An exposed β-strand edge poses two chemical problems at once: its backbone needs hydrogen-bond partners, and the side chains around it need a surface that fits them. The target here, an Apea-like HEPN domain-containing protein from Gammaproteobacteria, offers such an edge beside a helix. The binder is a 63-residue miniprotein. All structures and binding effects described here are computed, not measured.

Target sequence: MGKINVFLATYSDDQIYLEMIERLVNEHPVEGCVPESIKYSSFSRMWIVMSVGSIETMITEWTKDQPMLFDLRHYADNNSNEEKIQSLINSFKLRGILIEEEYFKDYLAIKYIRNAYVHGGWNKKQKDYVQQRGFRTNFMMFEKSNFDRFRKVHYHIQKYLGLFKLQNDHLSRANSDLLHSRSQIFEMG

Starting binder: MDHYFIDQDYDLDSPAQTALAIAALEVKASVYKEQYANTSSPEEKARLQREIDETESTIRALR

The predicted pose of the binder on its target:
């Protein structure tokens, strides 16, 4: 039988914004006075804020609107980013969804990079963690190789969230069909 | 329309993974049918019809 790949991507407002920023990174260099490193730095900062924001907003909205996603509620209830990430990993394990935990650990590093940018400086513990994950933390932190890595992590986190949603939607359909069949039987009797 | 991002390999030697593949393909077909209903472009309708037919043919082959 072998293997099959199933691919589907629909657009959301956040994904459109991320794709537009990536296109700006890939445009021809600005003539004259703007170095490539400044281009990548500018767009990577914008991209990271949108990337983290889109993931966090999606999890928050899912826990409000989709009952079968209630086990993601532990993510929303935790106060520390470390506990949030571990809670997210645990939620996937409970569902039997195969993941590469390293992408979640890298996502935590990306959240810390976003924090350093937004707050204008590093928390020492967070900087140490980011360096331990192999991300640059100096003026080179938004260079092309880091930006490519940010995109790869975002892609994998989105992929795993997509599998979580797919499993949830499948279970919801099965439960609805079961309840409808039981209701018809009782109404006939 | 719900946001979907599916990019998953399935091992068809596993009955459990085959069931998951079918579920993912059913979602894919449903999304394309909604896009078909929402476009007025004849070229897009033709493309979407081909995608729907291929997806449903694959589902039948896996069952």
């Amino acid at each position: 039988m072998g293997k099959i790949n199933v691919f589907l991507a629909t657009y959301s407002d956040d994904q459109i914004y991320l794709e537009m920023i990536e296109r700006l990174v890939n445009e021809h260099p600005v003539e004259g006075c703007v170095p490539e490193s400044i281009k990548y730095s500018s767009f990577s900062r914008m991209w990271i804020v949108m990337s983290v924001g889109s993931i966090e907003t999606m999890i928050t909205e899912w826990t409000k609107d989709q009952p079968m996603l209630f086990d993601l509620r532990h993510y929303a209830d935790n106060n520390s980013n470390e506990e949030k990430i571990q809670s997210l990993i645990n939620s996937f394990k409970l569902r039997g969804i195969l993941i590469e935990e390293e992408y979640f650990k890298d996502y935590l590093a990306i959240k810390y990079i976003r924090n350093a940018y937004v707050h204008g400086g590093w928390n020492k513990k967070q900087k140490d963690y980011v360096q331990q994950r192999g991300f640059r933390t100096n003026f080179m932190m938004f260079e092309k190789s880091n930006f490519d890595r940010f995109r790869k992590v975002h892609y994998h986190i989105q992929k795993y969230l997509g599998l979580f949603k797919l499993q949830n939607d499948h279970l919801s359909r099965a439960n609805s069909d079961l309840l409808h069949s039981r209701s018809q039987i009782f109404e006939m009797g | 329309m719900d946001h979907y991002f599916i990019d998953q390999d399935y091992d068809l030697d596993s009955p459990a993974q085959t069931a998951l593949a079918i579920a993912a393909l059913e979602v894919k077909a449903s999304v394309y049918k909604e896009q078909y209903a929402n476009t007025s472009s004849p070229e897009e309708k033709a493309r979407l019809q081909r995608e729907i037919d291929e997806t449903e043919s694959t589902i039948r082959a896996l069952r």

At the start, the binder's N-terminal loop and strand run antiparallel to the target's strand, with binder Y4, I6, Q8, Y10 and L12 pairing through their backbones with target T10, L8, V6, I4 and G2. The binder's first helix covers target V6, L8, L166 and H170. Each trial makes its swaps in the parent sequence, the best design so far, and is judged against it.

The predicted binding outlook for Y4Q/D7F/Q8N is strongly negative. No reliable complex emerges, so only the parent's contacts offer clues. Binder Y4 lies against target L8 and K165, D7 hydrogen-bonds to target N5 and Y155, and Q8 reaches target L163. Phenylalanine cannot make the aspartate's hydrogen bonds, and the other swaps shrink their side chains, so any of them could contribute.

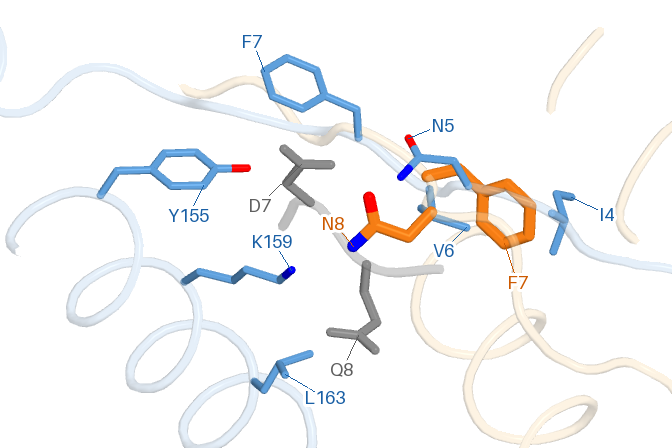
D7F and Q8N overlaid on the parent's pose near target N5, F7, Y155 and L163, with old side chains gray, new ones orange and target residues blue. Throughout, dashed lines are the polar contacts of just the one model drawn; the discussion ignores those that don't recur across predictions.

The Y4H/D7E variant probably binds the target worse, and its placement is uncertain. Histidine is unlikely to reproduce the hydrogen bond from binder Y4 to target D169. Glutamate keeps the charge at binder position 7 but adds a carbon, which may misalign it with target N5 and Y155.

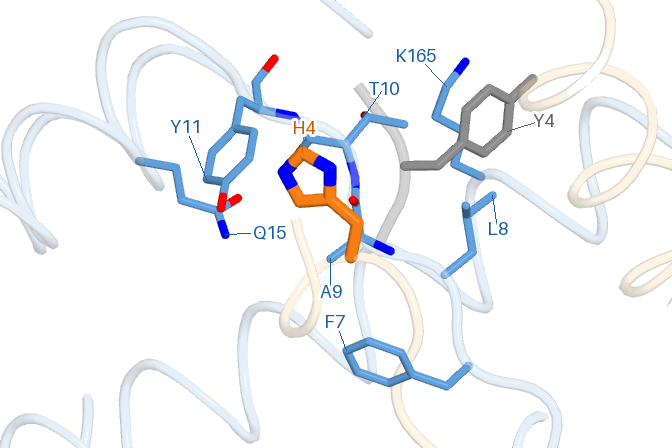
Y4H overlaid on the parent's pose near target L8, T10 and K165.

Introduce Y4L/F5L and what you get is a predicted improvement in binding. Binder L4 keeps the backbone bonds to target T10 and the contact with K165, but gives up L8 and D169. Binder L5 still meets target Y155, Q158 and K159, and trades A9 for F7. Binder D2 also loses its salt bridge to target K165, along with its unfavorable proximity to D169. Leucines may fit beside the target helix more easily than rings, though neither swap is tested alone. Both enter the parent sequence.

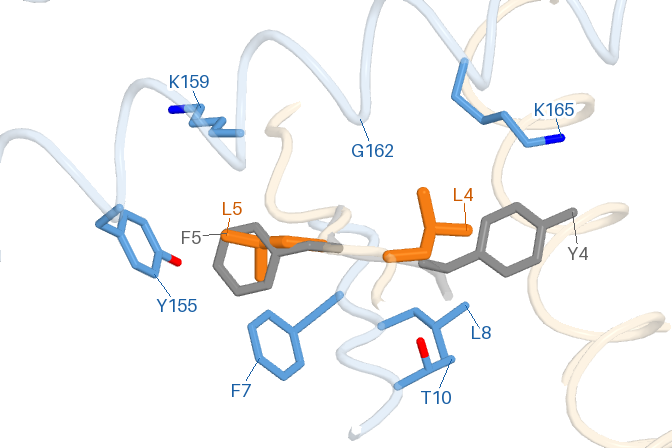
F5L and Y4L with target F7, T10, Y155, K159 and K165.

For binding to the target, D2P/H3Y/S57A is predicted to be beneficial. Binder position 2 gives up a backbone hydrogen bond to target T10, and the proline only grazes the surface. Binder H3 had bonded to the T10 backbone and touched target Q15 and M58; Y3 instead rests on T10, Q15 and Q158. Binder position 57 has no lasting contact in either form. Aromatic packing and a stiffer loop may outweigh the lost hydrogen bonds. All three swaps are carried forward.

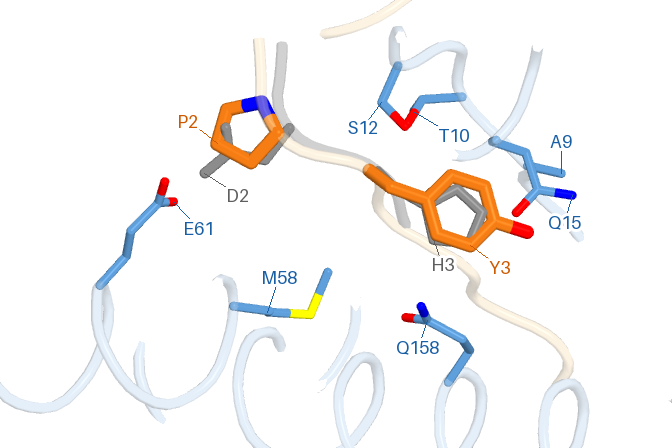
H3Y and D2P with target T10, S12, Q15, M58 and Q158.

The L12M/L20M/K28R/R63G variant is built from that new parent and is the stronger binder in the model. Binder M12 keeps its hold on target G2 and I4 and adds M1. Binder M20 extends from target H170 to L166 and Q167. Binder R28, like the lysine, bonds to the backbone of target F7 and lies on L8, while position 63 stays clear of the target. The long, flexible methionines plausibly cover more surface, but the credit belongs to the set, which joins the parent sequence.

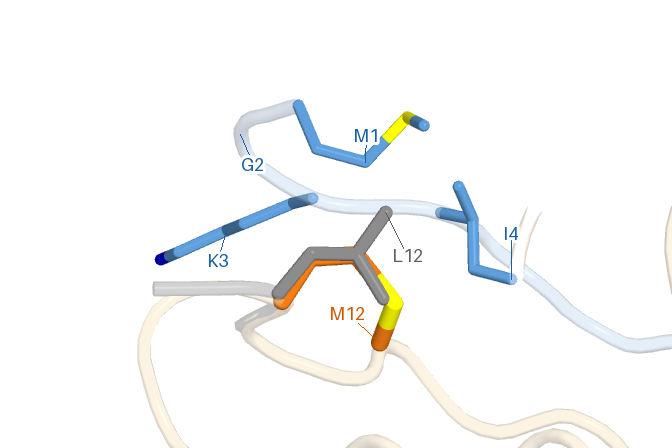
L12M with target M1, G2, K3 and I4.

With L4F/D11N, modelled binding drops sharply. Binder F4 retains the leucine's contacts with target T10 and G162 and adds K165, while binder position 11 remains marginal. Elsewhere, binder Y3 loses target S12 and binder D7 loses target K159. The ring may nudge its neighbors, but these small changes do not explain so large a drop.

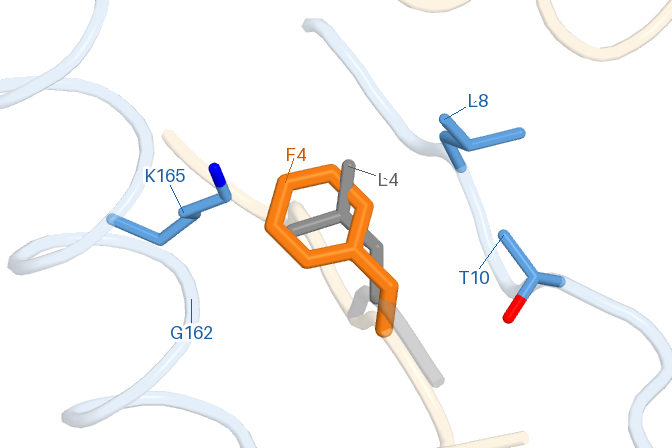
L4F with target L8, T10, G162 and K165.

For Q8R/M12F, the predicted outlook is strongly negative, with no dependable binding mode. Binder Q8 sits mid-strand, paired with target V6 and touching L163, where a longer, charged arginine may be hard to accommodate. A rigid ring at binder position 12 may also fit target M1, G2 and I4 less well than methionine.

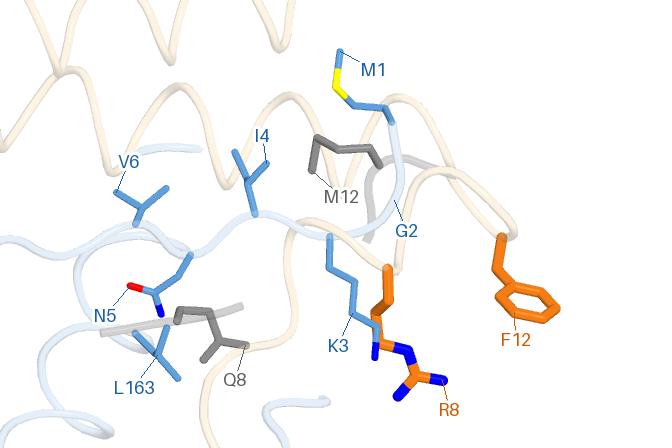
Q8R and M12F overlaid on the parent's pose near target G2, I4, V6 and L163.

The I6T/Q8G variant probably binds far worse, and the model cannot place it with confidence. Threonine puts a hydroxyl where binder I6 meets the nonpolar target V6 and L8. Glycine removes the side chain that touches target L163 and tends to destabilize strands. Both could loosen the center of the pairing.

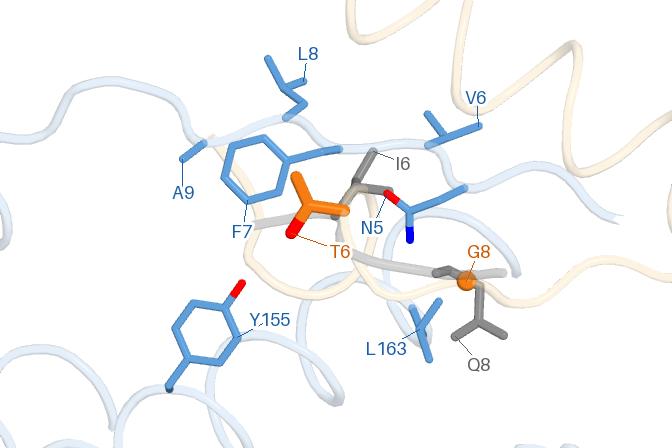
I6T and Q8G overlaid on the parent's pose near target V6, L8 and L163.

Introducing D13S/A21T brings a steep decline in predicted binding and leaves the complex unresolved. Binder D13 only brushes target G2, and A21 only brushes target I4 and V6, so the contacts explain little. A branched threonine might crowd the interface or weaken the binder's helix.

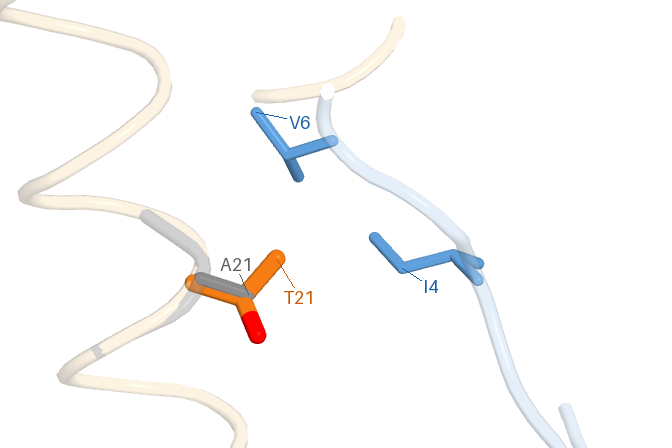
A21T overlaid on the parent's pose near target I4 and V6.

I6M/Y10F/R28Q/Q35R is predicted to be highly detrimental to binding. The binder shifts and the strands change register: binder M6 pairs with target V6 instead of L8, its side chain now against Y155, H156 and K159. Binder F10 touches target I4 without the former backbone pairing. Binder Q28 loses the hydrogen bond to target F7, R35 moves from target Y11 to F7, and Y3 leaves target T10, S12 and Q15. The new contacts apparently cannot replace the original alignment.

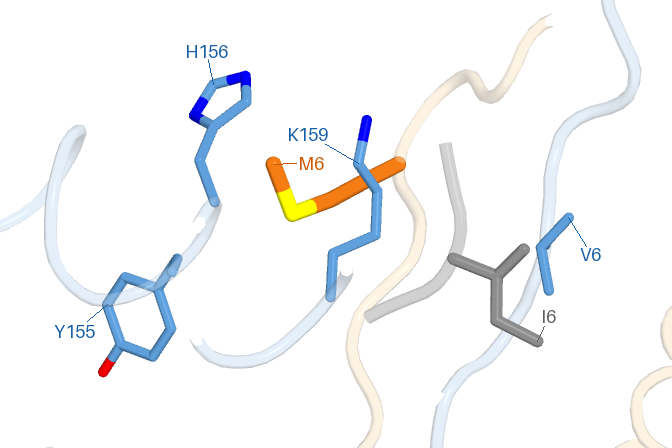
I6M with target V6, Y155, H156 and K159, the old binder overlaid on the new pose.

Built from the same parent, L4Y/R28K/Q35R is predicted to be the weaker binder. Binder Y4 keeps its bonds to target T10 but exchanges G162 for K165. Binder K28 matches the arginine's contacts, and R35 adds a hydrogen bond to the backbone of target A9. As with phenylalanine at position 4, binder Y3 loses target S12 and D7 loses target K159. The repetition suggests that a ring here displaces its neighbors, although other swaps accompany it both times.

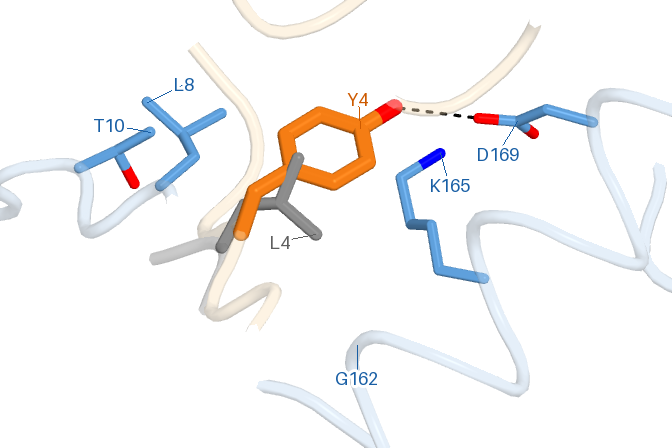
L4Y with target L8, T10, G162, K165 and D169.

With Y3W/V31I, binding falls steeply in the model. Binder W3 loses target S12 but gains A9 and a hydrogen bond to Q158, and I31 touches target L8 and T10 just as valine does. Binder L4, however, no longer packs against target T10 or G162. The extra bulk may gain local contacts at the expense of the loop's fit.

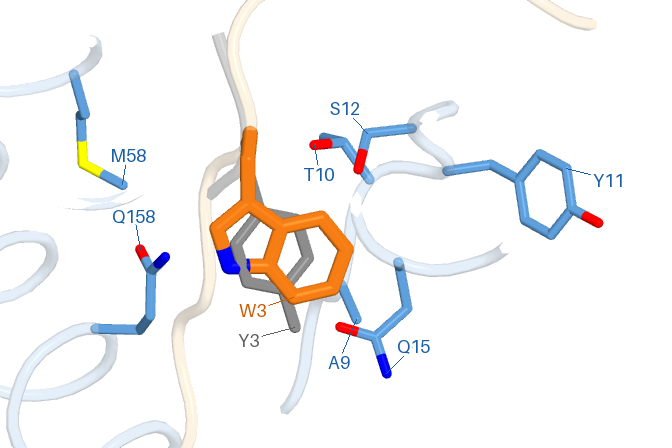
Y3W with target A9, T10, Q15, M58 and Q158.

The binding forecast for Y3F/L4Q/Q8P/A23I is very poor, and no trustworthy complex forms. Proline lacks the backbone NH that binder Q8 can offer target V6, making it an obvious suspect. The other swaps remove the hydroxyl of binder Y3, put a polar group near target T10 and G162, and add bulk against target H170, so the cause cannot be isolated.

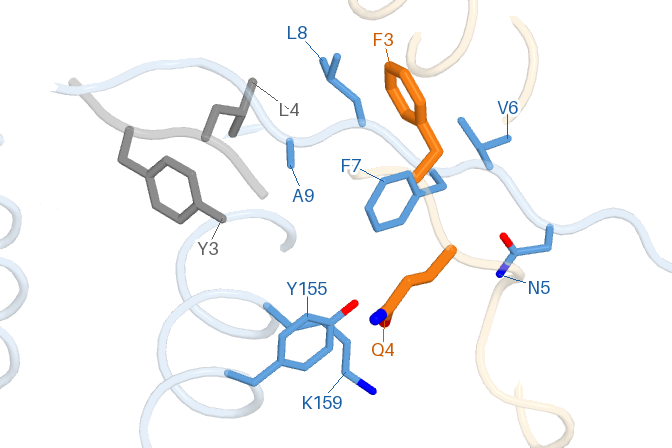
Y3F and L4Q overlaid on the parent's pose near target F7, L8, A9 and Y155.

The Y3D/L5T/D11N/L62K variant likely binds much more weakly, with no settled position on the target. Aspartate cannot cover the patch from target T10 to Q158 as binder Y3 does, and threonine offers less nonpolar surface than L5 to target F7 and Y155. Lysine places a charge where binder L62 meets target M1. Binder position 11 has little contact to lose.

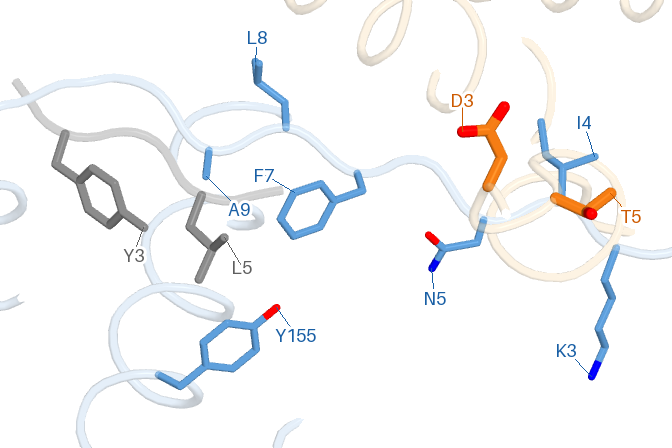
L5T and Y3D overlaid on the parent's pose near target F7, L8, A9 and Y155.

Introduce Q8M/E26Q/L62K and the result is a large predicted loss of binding, again without a credible complex. Methionine might seem suited to target L163, but it lacks the amide of binder Q8, which may have a role the contacts do not reveal. Binder E26 only skims target R173, though neutralizing it could remove some attraction. The recurring L62K further clouds the cause.

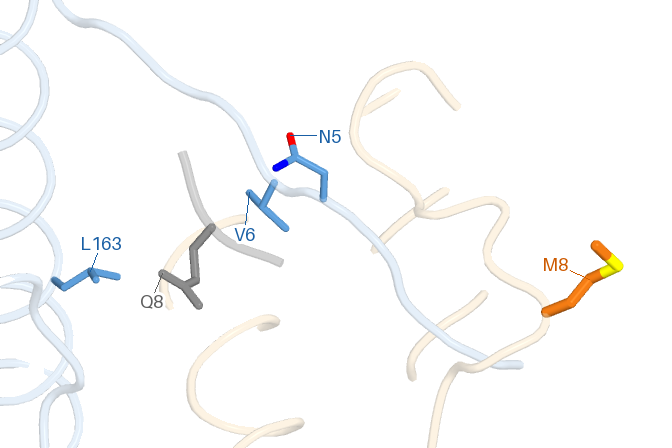
Q8M overlaid on the parent's pose near target N5, V6 and L163.

For binding, L5A/Y10I is expected to be severely detrimental, and the binder's placement becomes unclear. Alanine is probably too short to span target F7, A9, Y155, Q158 and K159 as binder L5 does. Isoleucine suits a strand, but may not replace the flat ring of binder Y10 over target V6.

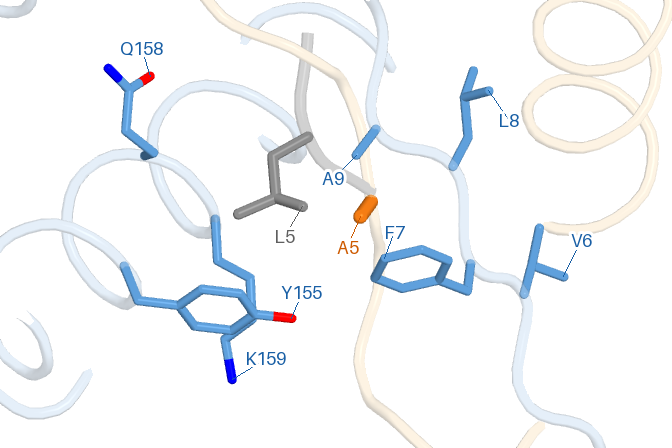
L5A overlaid on the parent's pose near target F7, A9, Y155, Q158 and K159.

Compared with its parent, Y10M/Y32F/Q35R is by far the weaker binder in the prediction and has no well-defined complex. It removes the ring over target V6, the hydroxyl from the binder tyrosine touching target L8, and the neutral side chain beside target Y11. Q35R has already appeared in a variant that stays in place, which points tentatively to the tyrosine swaps.

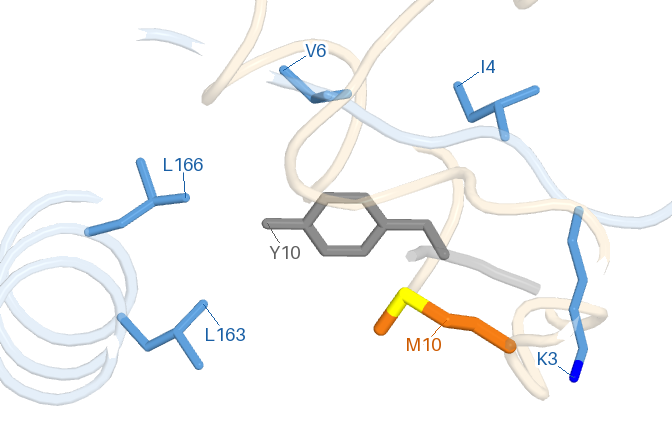
Y10M overlaid on the parent's pose near target I4, V6, L163 and L166.

With Y10F/V31K, predicted binding drops a long way. Binder F10 preserves both the pairing with target I4 and the contact with V6. Binder K31 keeps target T10 but loses L8, and A24 loses target V6, although I6 gains target G162 and L166. A charge beside the nonpolar L8 is a plausible cause, but the missing hydroxyl at binder position 10 may matter too.

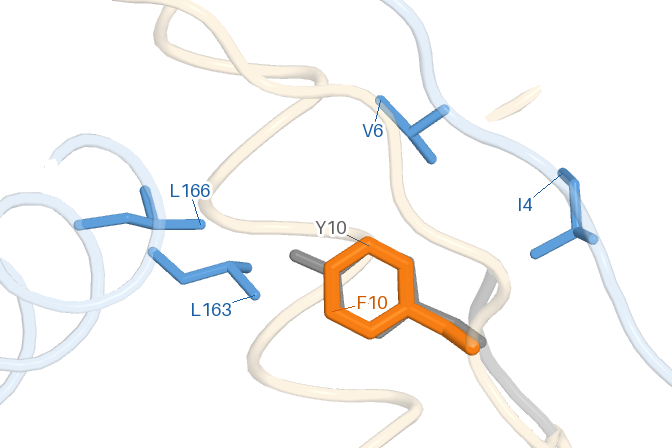
Y10F with target I4, V6, L163 and L166.

The best design overall is the one from the fifth trial, carrying D2P/H3Y/Y4L/F5L/L12M/L20M/K28R/S57A/R63G. It is predicted to bind far better than the starting binder, through a confidently modelled interface.

Final binder: MPYLLIDQDYDMDSPAQTAMAIAALEVRASVYKEQYANTSSPEEKARLQREIDETEATIRALG

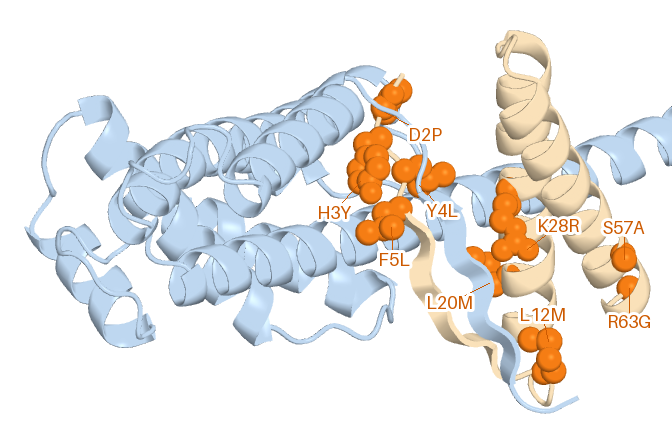
The whole final complex, with the target pale blue, the binder pale orange and side chains that differ from the start as orange spheres.

The predictions favor a binder that keeps its backbone in register along target G2 to T10, through binder positions 4, 6, 8, 10 and 12. Around that pairing, they favor tyrosine at position 3 against target T10, Q15 and Q158, leucine at 4 beside target G162, and leucine at 5 between target F7 and Y155. Binder I6 and Y10 cover target V6, while D7 and D9 supply hydrogen bonds to target N5. Glutamine is the choice at position 8: every variant replacing it loses a reliable complex, though always with other swaps present.

Toward the edges, the favored design has flexible methionines at binder positions 12 and 20, against the target's N-terminus and target L166 to H170. Its first helix presents small alanines at 23 and 24, a long basic side chain at 28 for the backbone of target F7, and V31 and Y32 over target L8.

The predictions argue against rings at binder position 4, tryptophan at 3, short side chains at 5, proline or glycine in the paired strand, and charge at 31. Each warning rests on combined swaps. Across the trials, an added contact or hydrogen bond is a poor guide to predicted binding when neighboring residues lose their fit.